Substitutions in an antibody Fv modelled against single-strand DNA-binding protein

Target, single-strand DNA-binding protein from Aquabacterium (possibly one domain): MGIESTVIGNMLTNPERRIVKVRGEDTTVTEFRVMADVYKRDDNDQLVQDEQKSEPVQVSVWNEKLGEEIARHFKAGCRLIIIGTQTIQTWQKDGQNHYQVQINAAAVGLVPYRIDRIEFRQKREASTSDQQAA

Starting Fv, with heavy (H:) and light (L:) chains each numbered sequentially: VH: EVQLVESGGGLVQPGGSLRLSCAASGYTEKFYHQHWVRQAPGKGLEWVGYNLPGFGEGNYNEKFKGRFTISSDKSKNTAYLQMNSLRAEDTAVYYCSRWDFDSDPYYWGQGTLVTVSS VL: DIQMTQSPSSLSASVGDRVTITCRASQAIYYDLAWYQQKPGKAPKLLIYSASKLQTGVPSRFSGSGSGTDFTLTISSLQPEDFATYYCQEDPRDILTFGQGTKVEIK

Predicted complex (target, then binder):
């Protein structure tokens, strides 16, 4: 059972697309990691980012169209806002307990720092009659 | 602006080990990829790998897995390349290169020469 | 893995010539292509990033173009300091892939 969560942070690795079988059918999932911001209070009771505490969050995008666009356009370093269902995976390694935050993303937003321009794809070509009217 | 200086290169016998250092100065971002790239005499540039300082993650050119390890000490702003089981073909100038998440261009050091010879 | 193939591997040119170097990716890349200049005994110097964006301090005679699989570095009027080896690089932010280089020599 998952918790609805919002994660803000930087994409740590490029998105990877993977084909998995779901009920016998091939489904493409897009996966990447985000390093989530952690905040603390300073001596003046102001919220500042705690650069010593960062939580890697494994992100899965099961919507194939959203995942395809993420894989085409987003790369490591992008700052993201992710909304989805969060779970925690745990395991043991060398006698130590480890955990990883996972999120099944319903939405992924880009925080637009350092974007020079946004270009939209061209519409499909007009028919011959439409071109003649132009 | 980040400045990178490699050190630790020199002459080593085949089968030996050597650790290179990459000292950084200037502002350092919270997250960055710390790469190593090498260039054999008269040859092109060859990527060795990277890590993410402070978190132990990384990726390596498959050619070097098992022999080379990239590590870092973020409190000293220094990255390391540990090279083991060295061979003559590992003779090259080794560059450190860093991509800070807030910068598109990579920073480069000036390189340090490693010579593997009997 | 993506392979980057440069053409030509070397060329001879005179001061004032227009020089064109091409780089082909084995599969489509978007704008994750950089061009570097390297002189003997020196580290590579970034010229062009994001396929067409000129790095600060690089003379405007350098330009880059292309998207997808075919990319071009152009030097509009070659100068004496431009004799060097040029590399293209695909960089998806986690694996660095370099072309084999193009040596530009004085005729």
């Amino acid at each position: 059972m998952g918790i609805e969560s919002t994660v803000i942070g930087n994409m740590l690795t490029n998105p990877e697309r993977r084909i998995v079988k779901v009920r016998g059918e091939d489904t493409t999932v897009t996966e990447f990691r985000v390093m989530a911001d952690v905040y603390k209070r300073d001596d003046n009771d102001q919220l500042v980012q705690d650069e010593q505490k960062s939580e890697p969050v494994q992100v899965s995008v099961w919507n194939e169209k959203l995942g395809e666009e993420i894989a085409r356009h987003f790369k490591a370093g992008c700052r993201l806002i992710i909304i989805g269902t969060q779970t925690i995976q745990t395991w043991q390694k060398d006698g130590q307990n480890h955990y990883q935050v996972q999120i099944n993303a319903a939405a992924v937003g880009l925080v637009p720092y350092r974007i020079d321009r946004i270009e939209f794809r061209q519409k499909r070509e007009a028919s011959t009659s439409d071109q003649q009217a132009a | 602006e980040v400045q990178l200086v490699e050190s630790g290169g020199g002459l080593v016998q085949p089968g030996g080990s050597l650790r290179l250092s990459c000292a950084a100065s200037g502002y350092t971002e919270k997250f960055y990829h710390q790469h190593w790239v090498r260039q054999a005499p008269g040859k092109g540039l060859e990527w060795v790998g990277y890590n993410l300082p402070g978190f132990g993650e990384g990726n390596y050119n498959e050619k070097f897995k098992g022999r080379f390890t990239i590590s870092s000490d973020k409190s000293k702003n220094t990255a390391y390349l540990q090279m083991n089981s060295l061979r003559a073909e590992d003779t090259a100038v080794y560059y450190c290169s860093r991509w800070d998440f807030d910068s598109d261009p990579y920073y480069w050091g000036q390189g340090t020469l490693v010579t593997v010879s009997s | 893995d993506i392979q980057m193939t440069q053409s030509p591997s070397s060329l001879s040119a005179s001061v004032g010539d227009r020089v064109t170097i091409t780089c082909r990716a084995s599969q489509a890349i978007y704008y994750d292509l950089a061009w570097y200049q390297q002189k003997p005994g020196k580290a590579p110097k970034l010229l062009i990033y994001s396929a067409s964006k000129l790095q600060t301090g690089v003379p405007s005679r350098f330009s880059g173009s292309g998207s997808g699989t075919d990319f071009t570095l152009t030097i509009s009027s070659l100068q004496p300091e431009d004799f060097a080896t040029y590399y293209c690089q695909e960089d998806p932010r986690d694996i660095l892939t370099f072309g084999q280089g193009t040596k530009v020599e004085i005729k």

All structures and effects on binding were computed estimates, not measurements.

Trial 1. The substitution set H:p.Phe101Leu + L:p.Asp94Asn was predicted to underperform the parent, here the starting design. H:Phe101 in CDR-H3 had rested against target Asn10, Leu12 and Gly77, while L:Asp94 in CDR-L3 only grazed target Asn14. The variant could not be placed reliably, perhaps because leucine covered less surface than the ring.

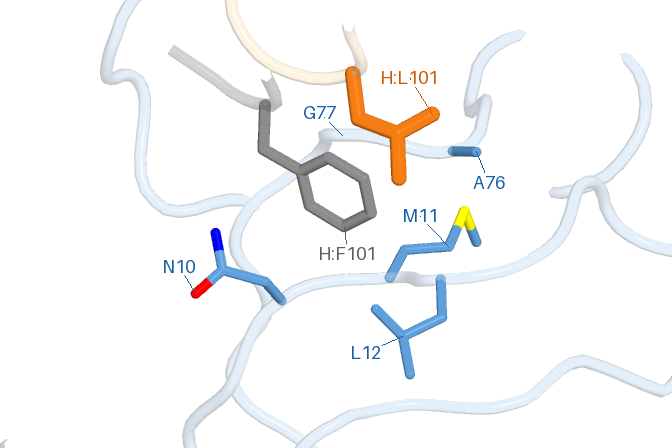
H:p.Phe101Leu near target Asn10, Leu12 and Gly77, with the old side chain gray, the new one orange and target residues blue. Here and below, any dashes link polar atoms that lie close in one sampled model; the text follows the consensus of the predictions, so the two can differ.

Trial 2. With L:p.Tyr30Asp + L:p.Asp32Gly, predicted binding went down. In CDR-L1, L:Tyr30 had made no stable contact, but L:Asp32 had formed a salt bridge with target Lys75. Glycine could not supply that charge, which may explain why no dependable pose emerged.

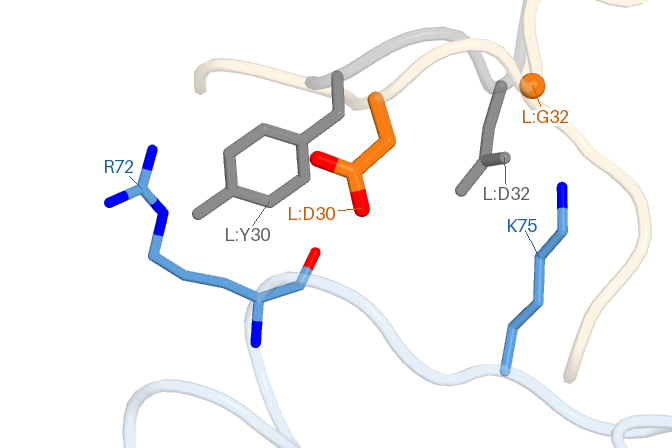
L:p.Tyr30Asp + L:p.Asp32Gly, overlaid on the parent's pose, near target Arg72 and Lys75.

Trial 3. Introduced into the parent, H:p.Leu52Ser + L:p.Arg93Ser loosened modelled binding and left the pose uncertain. H:Leu52 in CDR-H2 had lain against target Leu12, and L:Arg93 in CDR-L3 against target Ala76. Small, polar serines presumably offered less nonpolar surface at both sites.

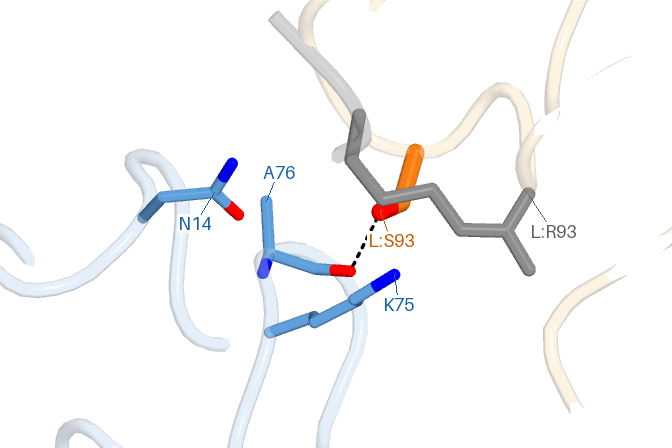
L:p.Arg93Ser near target Asn14, Lys75 and Ala76.

Trial 4. The H:p.Phe101Leu + L:p.Arg93Glu variant was predicted to bind less tightly than the parent. It again removed the ring beside target Leu12 and Gly77, and also reversed the charge beside target Ala76. No reliable complex resulted, and neither substitution could be blamed alone.

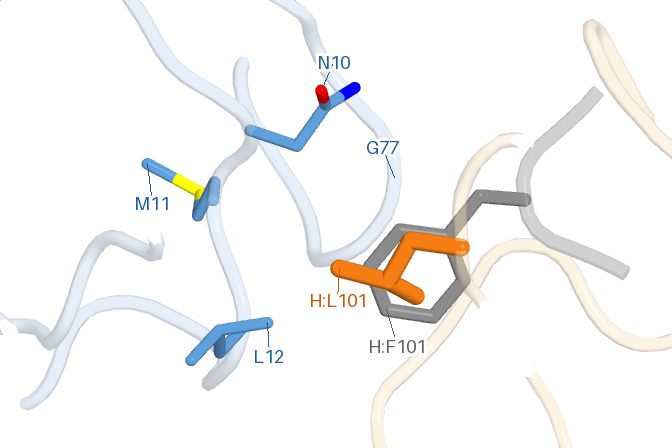
H:p.Phe101Leu near target Asn10, Leu12 and Gly77.

Trial 5. Computed engagement of the target by H:p.Tyr50Phe + L:p.Asp32Glu waned, and its placement was unresolved. H:Tyr50 in CDR-H2 had only brushed target Thr13. Glutamate retained the charge that had paired with target Lys75, so its extra length or the loss of the tyrosine hydroxyl may have mattered.

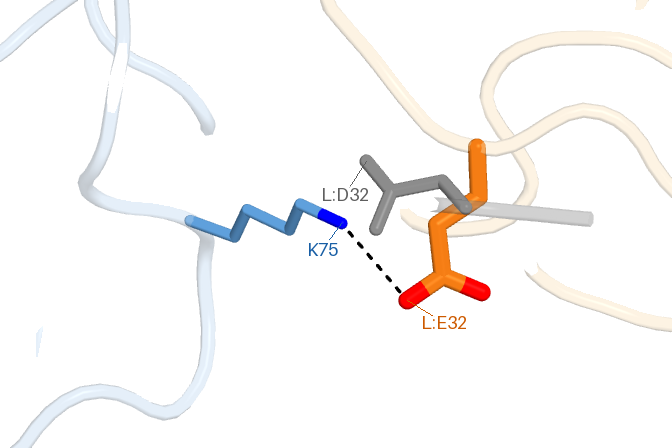
L:p.Asp32Glu near target Lys75.

Trial 6. For H:p.Phe101Tyr + L:p.Lys53Glu, predicted binding worsened, with no trustworthy pose. L:Lys53 in CDR-L2 had formed a salt bridge with target Asp116, which glutamate would be expected to repel. Tyrosine also added a hydroxyl to the ring that had adjoined target Leu12.

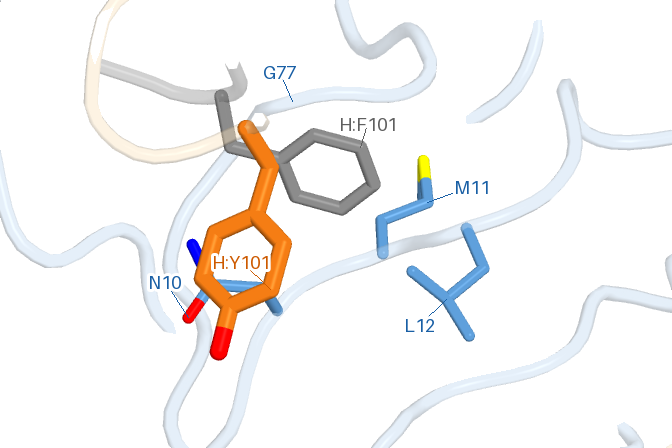
H:p.Phe101Tyr near target Asn10, Leu12 and Gly77.

Trial 7. The set H:p.His33Met + L:p.Arg93Trp ranked below the parent in the prediction. H:His33 in CDR-H1 had hydrogen-bonded to the backbone of target Leu12, a role poorly suited to methionine. Tryptophan introduced a rigid, bulky ring where arginine had met target Ala76. The model settled on no convincing arrangement.

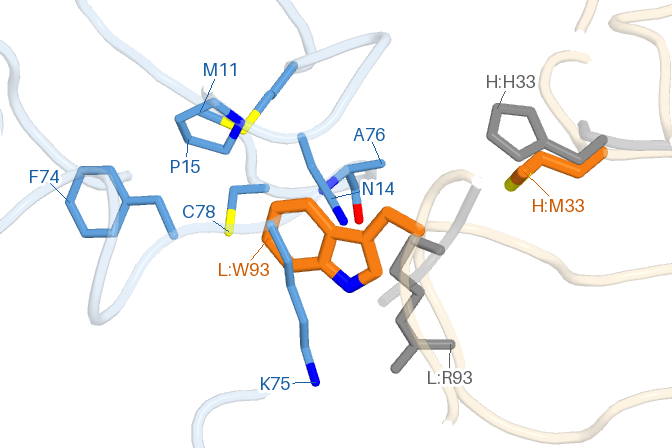
H:p.His33Met + L:p.Arg93Trp, overlaid on the parent's pose, near target Met11, Asn14 and Ala76.

Trial 8. Modelled binding fell with H:p.Asp102Tyr + L:p.Asp32Tyr, and the pose was again doubtful. H:Asp102 in CDR-H3 had made only marginal contact with target Arg114. Replacing L:Asp32 removed the counter-charge for target Lys75, a plausible cause, although either new ring might also have fitted poorly.

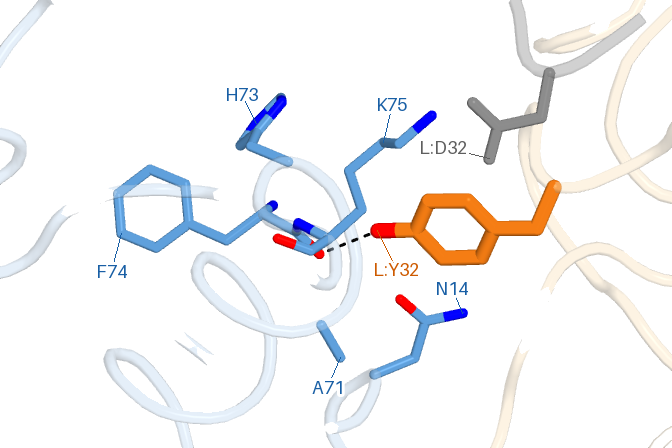
L:p.Asp32Tyr near target Asn14, Ala71 and Lys75.

Trial 9. Engineered into the parent, H:p.Phe55Val + L:p.Lys53Arg tightened predicted binding, and the variant became the new parent. The smaller H:Val55 in CDR-H2 kept the hydrophobic contact with target Met35, and L:Arg53 kept the salt bridge to target Asp116. The pose shifted, bringing L:Asp94 against target Asn14. The gain may have reflected this reseating, since both substituted sites retained their partners.

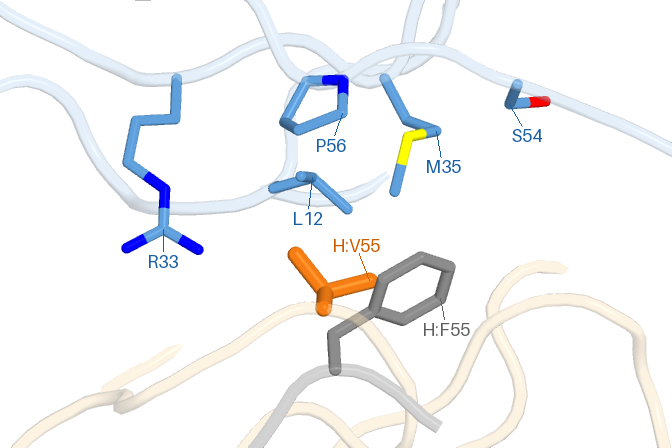
H:p.Phe55Val near target Leu12, Arg33 and Met35.

Trial 10. The H:p.Glu57Ile + L:p.Pro92Phe variant was modelled as binding more tightly than the parent and replaced it. In CDR-H2, H:Glu57 had hydrogen-bonded through its backbone to target Arg33; isoleucine instead nestled against target Leu12, Arg33 and Pro56, probably a better match for their nonpolar surfaces. In CDR-L3, L:Pro92 had lacked a stable contact, whereas phenylalanine lightly touched several target residues, including Ala71 and Arg72. The pose moved again, with H:Lys30 exchanging a hydrogen bond to target Ser54 for one to target Gln49.

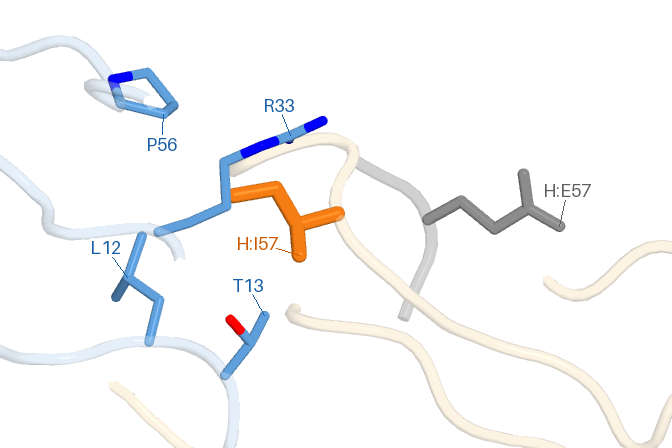
H:p.Glu57Ile near target Leu12, Arg33 and Pro56.

Trial 11. Predicted engagement by H:p.Trp99Gln + H:p.Asp102Leu intensified, and both CDR-H3 substitutions were carried forward. H:Trp99 had contacted target Ala76, whereas glutamine found no steady partner. H:Leu102, unlike the peripheral aspartate, lay against target Gly77, Cys78 and Arg114 and formed a backbone-to-backbone hydrogen bond with target Ala76. These additions apparently outweighed the losses, which included the backbone hydrogen bond from H:Phe101 to target Arg114.

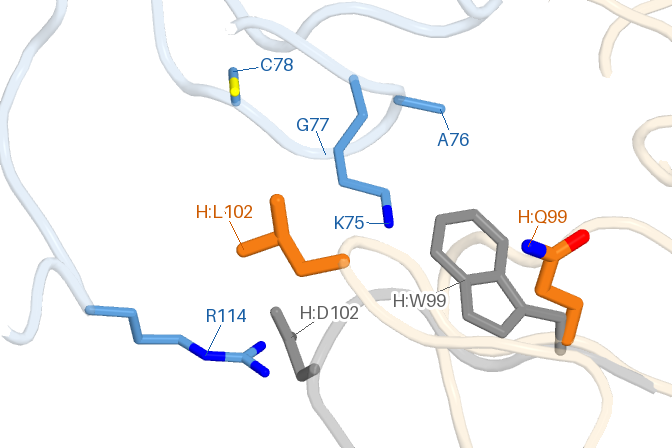
H:p.Trp99Gln + H:p.Asp102Leu near target Ala76, Gly77, Cys78 and Arg114, with the parent overlaid on the variant's pose.

Trial 12. With H:p.Leu52Ile + L:p.Arg93Thr, computed binding improved, and this variant became the parent. H:Ile52 preserved the hydrophobic contact with target Leu12. L:Arg93 had by then lain along target Glu16 and Arg17; threonine gave up those contacts but kept its backbone hydrogen bond to target Asn14. L:Asp94 gained a hydrogen bond to the backbone of that asparagine, while H:Ile57 lost contact with target Leu12. The shorter side chain may have let CDR-L3 settle more favorably.

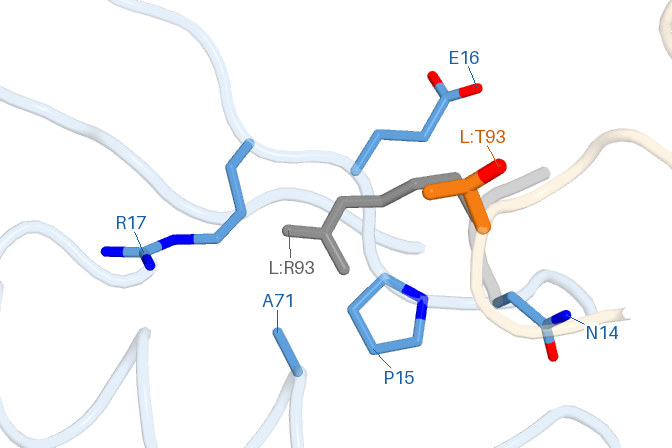
L:p.Arg93Thr near target Asn14, Glu16 and Arg17.

Trial 13. The set H:p.Ser103Gly + L:p.Tyr30Trp was predicted to underperform the parent and was discarded. H:Ser103 in CDR-H3 had skimmed target Lys75 and Arg114, and glycine reached only the lysine. L:Trp30 leaned on target Arg72, as tyrosine had come to do, but L:Phe92 lost its contact there, possibly displaced by the larger ring. A new salt bridge between H:Asp104 and target Arg114 evidently did not compensate.

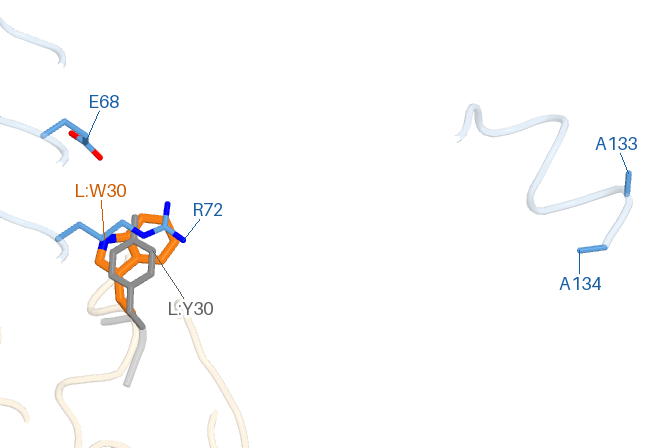
L:p.Tyr30Trp near target Glu68 and Arg72.

Trial 14. Predicted binding dropped sharply with H:p.Tyr50Leu + H:p.Leu102Phe, so the parent was retained. Leucine lost the faint contact of H:Tyr50 with target Thr13, while H:Phe102 kept all the contacts of H:Leu102. These local changes did not explain so large a decline. Farther away, the L:Arg53 salt bridge to target Asp116 and the L:Phe92 contact with target Arg72 disappeared, suggesting a wider disturbance.

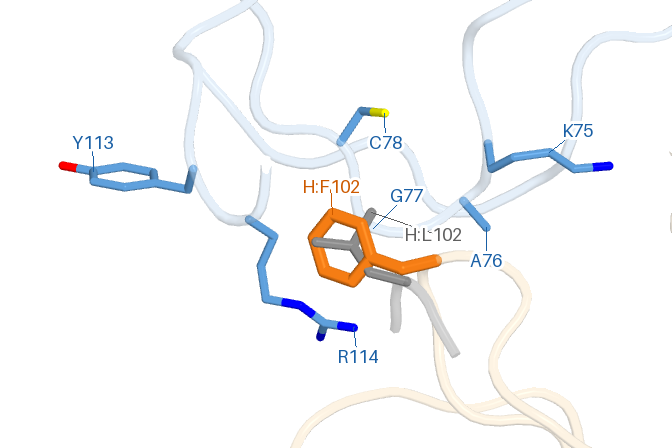
H:p.Leu102Phe near target Ala76, Gly77, Cys78 and Arg114.

The best design, from trial 12, combined the substitutions of trials 9 to 12. It was predicted to bind far better than the starting Fv, with moderate confidence in its interface.

Final sequence: VH: EVQLVESGGGLVQPGGSLRLSCAASGYTEKFYHQHWVRQAPGKGLEWVGYNIPGVGIGNYNEKFKGRFTISSDKSKNTAYLQMNSLRAEDTAVYYCSRQDFLSDPYYWGQGTLVTVSS VL: DIQMTQSPSSLSASVGDRVTITCRASQAIYYDLAWYQQKPGKAPKLLIYSASRLQTGVPSRFSGSGSGTDFTLTISSLQPEDFATYYCQEDFTDILTFGQGTKVEIK

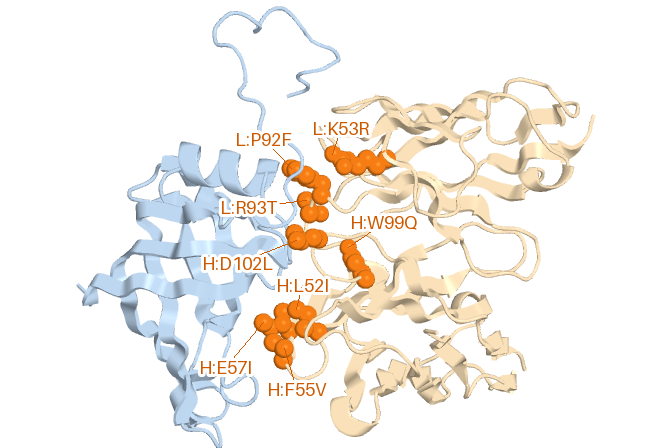
The final complex, with the target pale blue, the binder pale orange and side chains differing from the start as orange spheres.

Overall, the predictions favored aliphatic side chains at H:52, H:55 and H:57 against target Leu12, Met35, Arg33 and Pro56. They also favored H:Phe101 and H:Leu102 over the target's Ala76–Cys78 segment, and the rings of L:Tyr30 and L:Phe92 beside target Arg72. Complementary charges paired L:Asp32 with target Lys75, L:Arg53 with target Asp116 and H:Lys30 with target Glu51. Hydrogen bonds linked H:His33 to the backbone of target Leu12, and L:Asp91, L:Thr93 and L:Asp94 to target Asn14.

Because substitutions were always paired, individual effects remained inferences. With that caveat, the predictions argued against replacing L:Asp32, H:His33, H:Tyr50 or H:Phe101, and against an acid at L:53, serine at H:52, tryptophan at L:30 or an aromatic ring at H:102.